Interviewer: The target is an archaeal threonyl-tRNA synthetase editing domain-containing protein.

Target sequence: MRVLQLHCSEFGYEVKKETPVAEQPANPKEQQLEDVLVCFICYEKSDEGRTDEITKEFVENIKVDVSRIGCSSVLLYPYAHLSKNLGSPRRAKGFLNNLRQSLQKEGIEVHKSPFGWYKAFNLACIGHPLSEAYREF

Starting minibinder sequence: GVEETAQRARELMYRILPGDADIEIMREAAALAKEAHDRTTNEEAREVLREYHQIANALYERRRRQ

A model of the two together, with the target as the first chain:
Amino acid sequence: MRVLQLHCSEFGYEVKKETPVAEQPANPKEQQLEDVLVCFICYEKSDEGRTDEITKEFVENIKVDVSRIGCSSVLLYPYAHLSKNLGSPRRAKGFLNNLRQSLQKEGIEVHKSPFGWYKAFNLACIGHPLSEAYREF
Amino acid sequence: GVEETAQRARELMYRILPGDADIEIMREAAALAKEAHDRTTNEEAREVLREYHQIANALYERRRRQ
Repeated sequence: MRVLQLHCSEFGYEVKKETPVAEQPANPKEQQLEDVLVCFICYEKSDEGRTDEITKEFVENIKVDVSRIGCSSVLLYPYAHLSKNLGSPRRAKGFLNNLRQSLQKEGIEVHKSPFGWYKAFNLACIGHPLSEAYREF
Repeated sequence: GVEETAQRARELMYRILPGDADIEIMREAAALAKEAHDRTTNEEAREVLREYHQIANALYERRRRQ
């Protein structure tokens, strides 16, 4: 799994076009968030069979990050363009839903953009030392 | 060509994601993604390249302020 994290003062996205694996309904079709930790997430083929392990590692990392930066919420943003070695769309969709549920159980406000839709986004990254992180699981 | 520029922008994105690339590589990645975006006619590819430009530019601007 590849994750790029950006602490944004502003992040907005809009659904543009569905793919054959688009989650239905596309809800929300657009969203504007402030003071958000945006997680661009790519589920990879090598993650299949390790899903519980990488879920625990990711959730623990996010708990620490949110505690240190003090953001208002987290956005899980499915983003297949971080890797050439993609996991199955069905497994990726379920994995992202499990991540959202796991973070919510920790008391974190969590948003998730619709899986399998082409989206456009705009961001304004906060310029502090902890505003970005990249992890491979 | 445009397709070569887009492929180069993608390759540079993979180099800058770990965060240990030179600041000039981050600048180059952002510039190539912008150039490829402006020249491509495929809408889906244009959106990916626009996204690469935003990400690479955010990483470059973050590093530049160091």

All structures and effects on binding here come from computation, not experiment.

The first mutant is R62N, in binder helix 3. What does it do?

Designer: R62 hydrogen-bonds to the backbone of target H128 and P129 and rests against P129 and E132. The change is predicted to stabilize the complex greatly, and this mutant becomes the parent sequence. N62 lies against target C125 and G127 and hydrogen-bonds to S131, while binder R65 gains a bond to the backbone of target I126. The shorter amide probably fits closer to this loop.

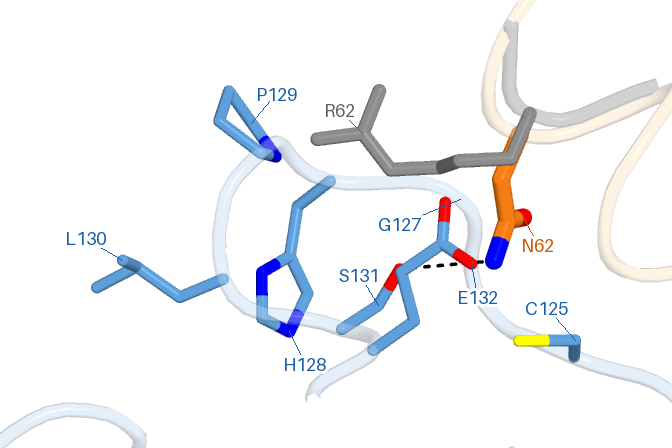
R62N by target C125, G127, H128, P129 and S131, with the old side chain gray, the new one orange and target residues blue. Only one of the repeated predictions is pictured each time, with dashes for its possible hydrogen bonds; the text goes by what most predictions agree on, which may be fewer bonds.

Interviewer: What about E51N, in the same helix?

Designer: E51 hydrogen-bonds to target Y79 and contacts both Y79 and F121. The mutant comes out about level in the prediction, so E51 stays. N51 bonds to the backbone of target K119 and F121 instead, while binder P18 loses target Y134 and binder R65 loses its new bond. Gains and losses may cancel.

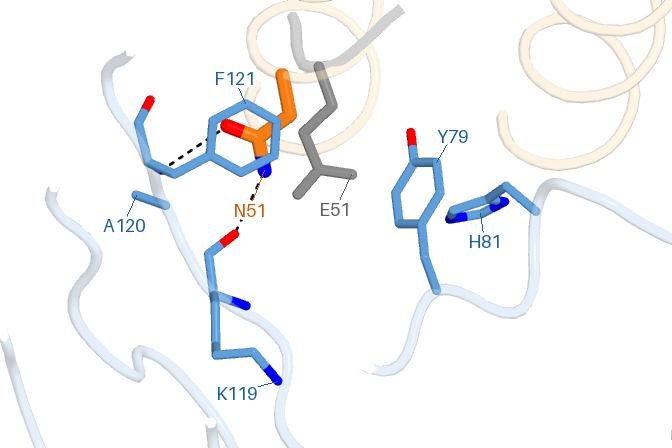
E51N with target Y79, K119 and F121.

Interviewer: And R65T, near the end of helix 3?

Designer: R65 has that hydrogen bond to the backbone of target I126. Predicted stability hardly moves, and the change is not kept. T65 only grazes target G127, which suggests the arginine's bond contributes little.

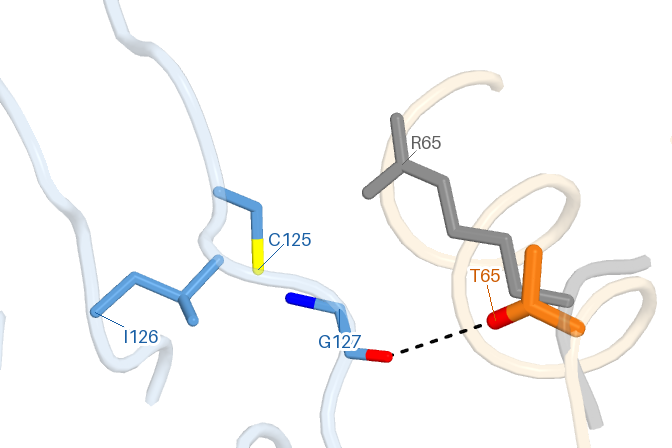
R65T beside target C125, I126 and G127.

Interviewer: How does L17S, in helix 1, fare?

Designer: L17 sits against target L4, L82 and Y134. Serine is predicted to destabilize the complex. Of those partners it retains only Y134, and a small polar group is probably a poor match for this largely hydrophobic patch.

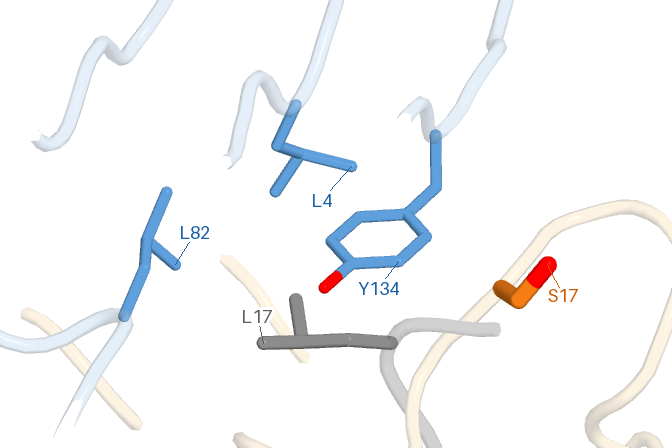
L17S among target L4, L82 and Y134.

Interviewer: What happens with L59Y, in helix 3?

Designer: L59 leans on target E132. This mutant comes out far behind in the prediction. It has no reliable modelled placement on the target, so there are no new contacts to interpret. Tyrosine may be too bulky for the space beside the target's strands.

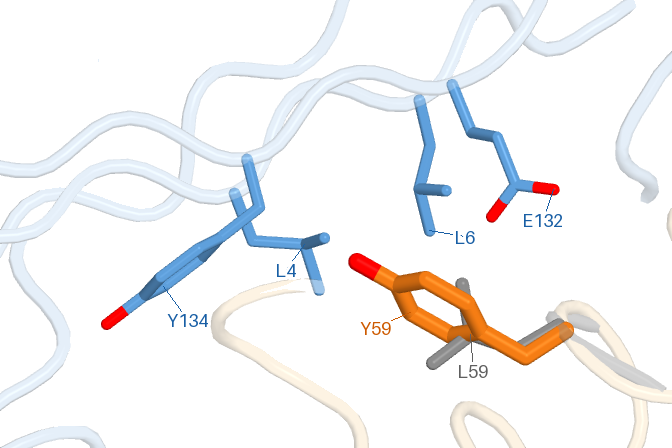
L59Y laid onto the parent's pose, with target L4, L6, E132 and Y134.

Interviewer: Back at position 51, what does E51M do?

Designer: The glutamate touches target Y79 and F121 and hydrogen-bonds to Y79. Methionine is predicted to destabilize the complex severely. It still touches Y79 but loses the bond and the F121 contact, and binder L17, P18 and L59 lose contacts too. Despite its aromatic neighbours, this position seems to need a compact hydrogen-bonding group.

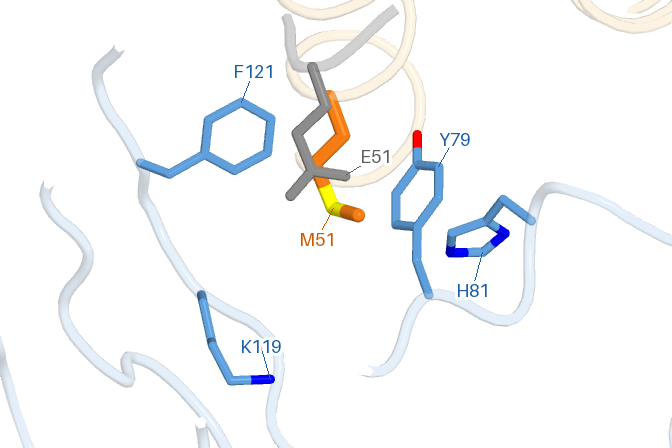
E51M near target Y79, H81 and F121.

Interviewer: How about E47W/Q54F, both in helix 3?

Designer: E47 only brushes target K119 and A120, whereas Q54 contacts target F121 and bonds to the backbone of F121 and L123. The pair falls behind in the prediction. W47 reaches target K16 and Y118, and F54 stays against F121, but its ring cannot make glutamine's hydrogen bonds. Binder E51 also loses its bond to target Y79. Those losses may outweigh the added packing, though neither change is tested alone.

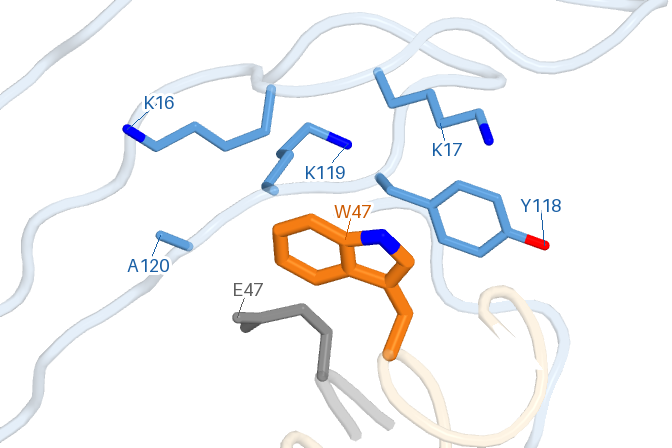
E47W with target K16, Y118, K119 and A120.

Interviewer: And the helix 3 neighbours, R50H/E51D?

Designer: R50 hydrogen-bonds to target N122 and the F121 backbone, and E51 to target Y79. Together the changes are predicted to destabilize the complex. D51 preserves the glutamate's contacts, while H50 scarcely reaches F121 and N122. That points toward the missing arginine bonds, without ruling out a cost from aspartate.

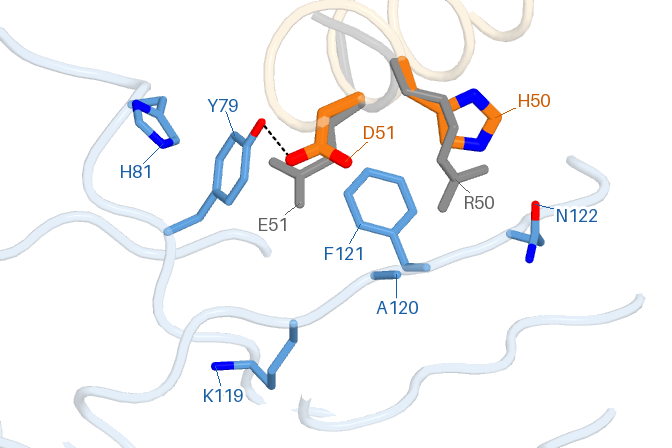
R50H/E51D facing target Y79, F121 and N122.

Interviewer: In helix 1, what comes of Y14Q/L17T?

Designer: Y14 lies against target L82 and K84, and L17 against target L4, L82 and Y134. The prediction puts this mutant far behind, with no dependable bound arrangement. Replacing both with smaller, more polar residues plausibly strips this helix of its hydrophobic hold, but their shares cannot be separated.

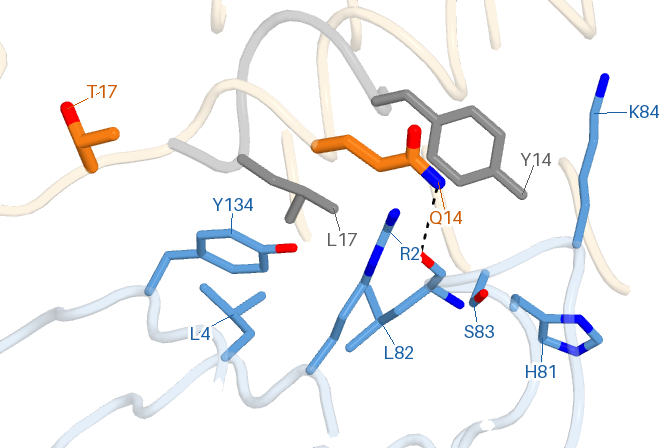
Y14Q/L17T with target L4, L82, K84 and Y134.

Interviewer: What does I55Q do in helix 3?

Designer: I55 nestles against the rings of target Y79 and F121. Glutamine is predicted to destabilize the complex greatly, and the binder's placement becomes uncertain. A likely reason is that burying an amide costs its bonds to water, a price isoleucine does not pay.

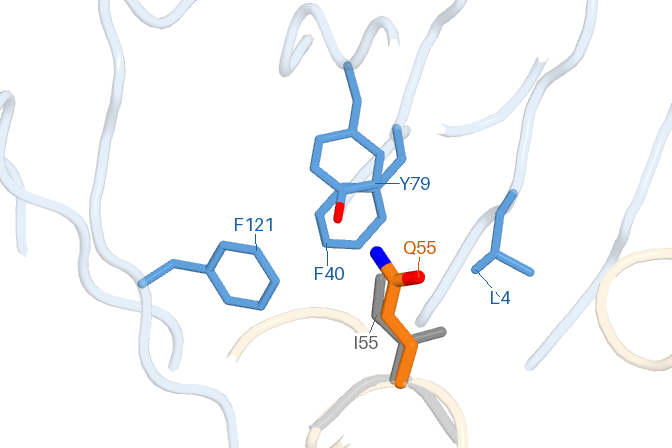
I55Q laid onto the parent's pose, with target L4, F40, Y79 and F121.

Interviewer: Y14W/E47K spans helices 1 and 3. How does it compare?

Designer: Y14 contacts target L82 and K84, and E47 skims target K119 and A120. The prediction is essentially a tie, so the parent sequence stands. W14 covers target L82, S83 and K84 and bonds to the H81 backbone, while K47 finds no lasting partner. Another aromatic residue seems acceptable at 14, although the two changes could offset each other.

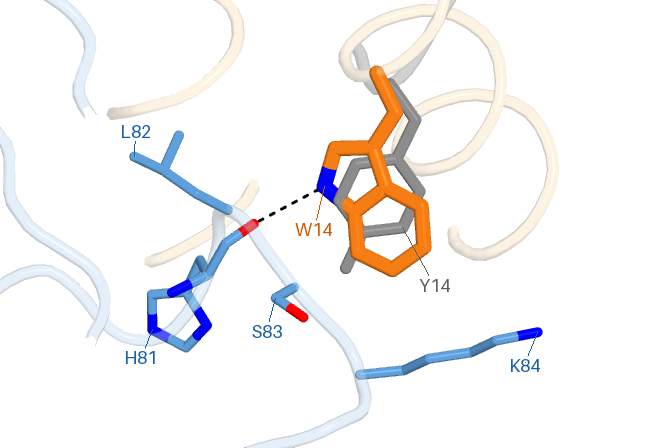
Y14W alongside target H81, L82, S83 and K84.

Interviewer: And P18A/E47I, in those same helices?

Designer: P18 rests on target Y134, and E47 has only its glancing contact with target K119 and A120. This mutant comes out ahead in the prediction and becomes the parent sequence. I47 meets target Y118, while A18 just grazes target R2. Helix 1 contacts also shift, with binder M13 gaining target L82 and binder L17 trading target Y134 for R2. Hydrophobic packing on Y118 may help, as may alanine's greater helix preference, but neither change can take the credit alone.

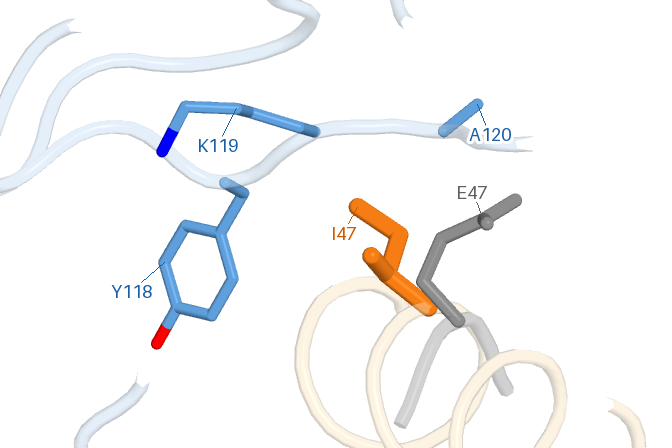
E47I next to target Y118, K119 and A120.

Interviewer: What is the result for E43Q/I55T, in helix 3?

Designer: In this parent, E43 forms a salt bridge with target K17, and I55 contacts target F40, Y79 and F121. The pair is predicted to destabilize the complex sharply. Q43 hardly reaches K17, and T55 keeps only Y79, now with a hydrogen bond. Binder R50 also loses its bonds to target F121 and N122. As with I55Q, a polar residue seems ill suited to the aromatic cluster, though the lost salt bridge may matter too.

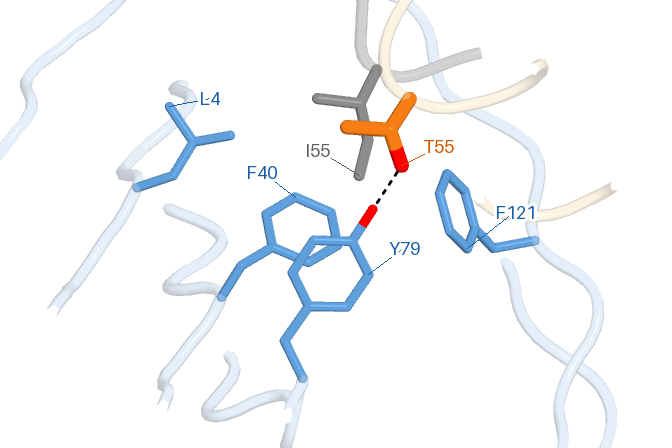
I55T among target L4, F40, Y79 and F121.

Interviewer: What about M26Q, in helix 2?

Designer: M26 makes only faint contact with target E132 and Y134. The mutant lands far behind in the prediction. Q26 has no consistent target partner, binder L17 loses target R2, and binder R63 loses target E132. These contacts do not explain so large an effect. Methionine may help hold the binder's own helices in place.

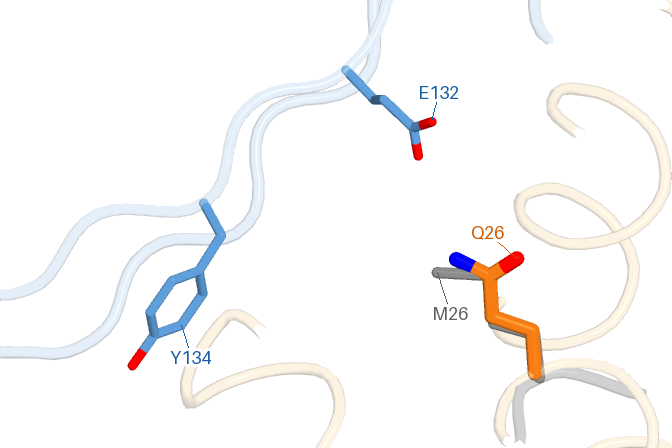
M26Q near target E132 and Y134.

Interviewer: Returning to helix 3, how does L59H do?

Designer: L59 now touches target L4 as well as E132. Histidine is predicted to destabilize the complex greatly, leaving no trustworthy docked structure. Taken with L59Y, this suggests that the site suits an aliphatic side chain better than a rigid ring bearing polar atoms.

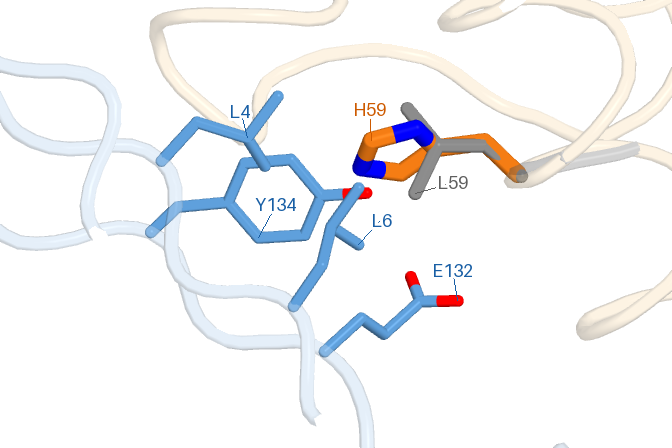
L59H laid onto the parent's pose, with target L4, L6, E132 and Y134.

Interviewer: What does E51N do in the current parent sequence?

Designer: E51 still bonds to target Y79 and sits against Y79 and F121. Here the change is predicted to stabilize the complex, and it is carried forward. N51 again touches F121 and bonds to the backbone of target K119 and F121, its amide offering the strand both a donor and an acceptor. Binder L17 gains target Y79 and H81, and binder I47 gains target K16, while some other helix 1 contacts go. Since the same change is neutral before P18A/E47I, its benefit apparently depends on that background.

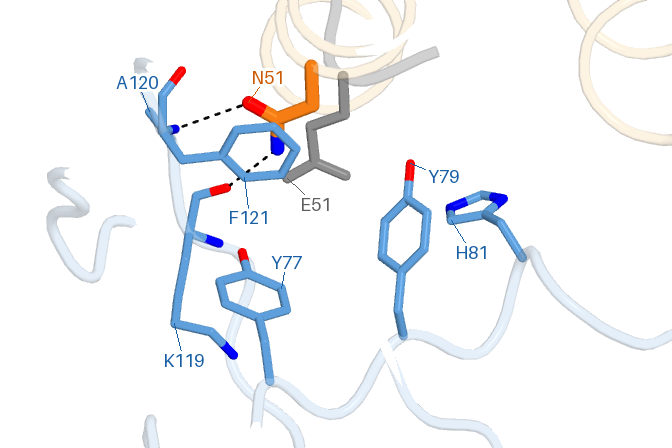
E51N with target Y79, H81, K119 and F121.

Interviewer: And N51Y, at that same position?

Designer: N51 holds the backbone of target K119 and F121. Tyrosine comes out far behind in the prediction, and no clear binding arrangement emerges. Its large ring probably crowds the site and cannot reproduce the amide's bonds.

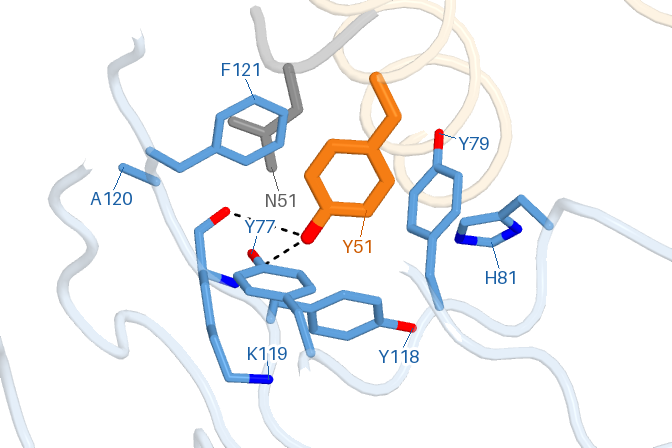
N51Y amid target Y79, H81, K119 and F121.

Interviewer: How does L17A, in helix 1, compare?

Designer: L17 now contacts target Y79, H81 and L82. Predicted stability is about unchanged, and leucine stays. A17 keeps only L82, but binder Y14 picks up target H81 and L82, which may compensate. Alanine is nonpolar, unlike the earlier serine, though the different parents also limit that comparison.

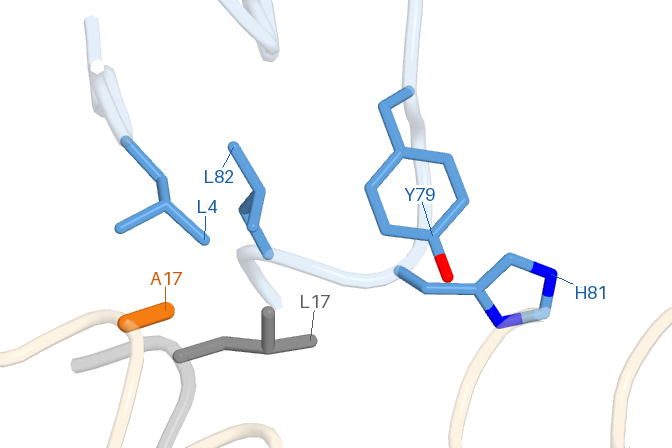
L17A with target L4, Y79, H81 and L82.

Interviewer: What about I47L, in helix 3?

Designer: I47 lies against target K16 and Y118. The two sequences come out roughly even in the prediction, so isoleucine remains. L47 keeps both partners and adds target A120, while binder V48 loses Y118. Either aliphatic shape seems to serve.

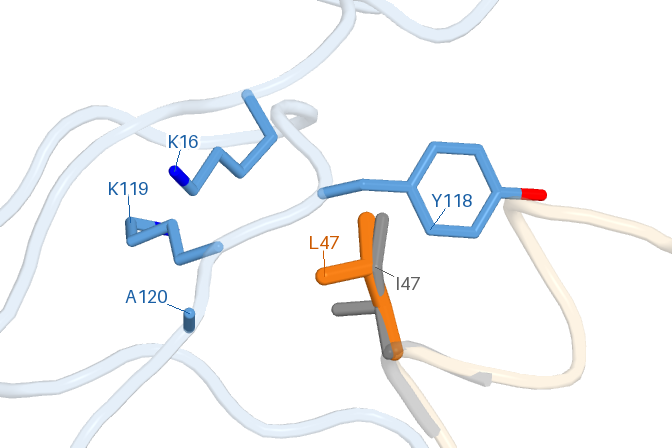
I47L beside target K16, Y118 and A120.

Interviewer: Which design is best overall?

Designer: The one carrying P18A/E47I/E51N/R62N. It comes out far ahead of the start in the prediction, with a confidently modelled interface.

Its sequence is: GVEETAQRARELMYRILAGDADIEIMREAAALAKEAHDRTTNEEARIVLRNYHQIANALYENRRRQ

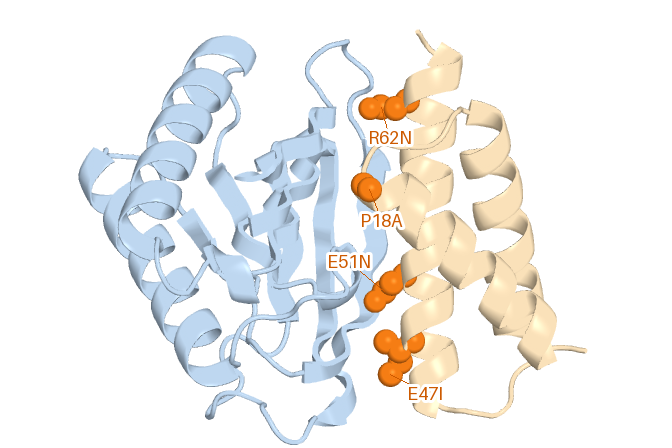
The whole final complex, with the target pale blue, the binder pale orange and side chains that differ from the start as orange spheres.

Interviewer: So what does this target want from a binder?

Designer: The predictions favor an interface carried mainly by helix 3, with polar side chains that bond to the target's backbone. Binder R50, N51 and Q54 do this along the target strand from K119 to L123, and a short amide at binder position 62 suits the loop around target G127 and S131.

They also favor aliphatic packing by the binder: I55 against target F40, Y79 and F121, L59 beside target E132, and isoleucine or leucine at 47 against target K16 and Y118. In helix 1, an aromatic residue at 14 and a nonpolar one at 17 appear suitable near target L82. Binder M26 is worth keeping despite its slight contact, whereas position 65 tolerates threonine.

The predictions argue against methionine or tyrosine at 51, polar residues at 55, tyrosine or histidine at 59, and serine at 17. Giving up the hydrogen bonds at 50 or 54 also looks costly, though that evidence comes only from paired changes.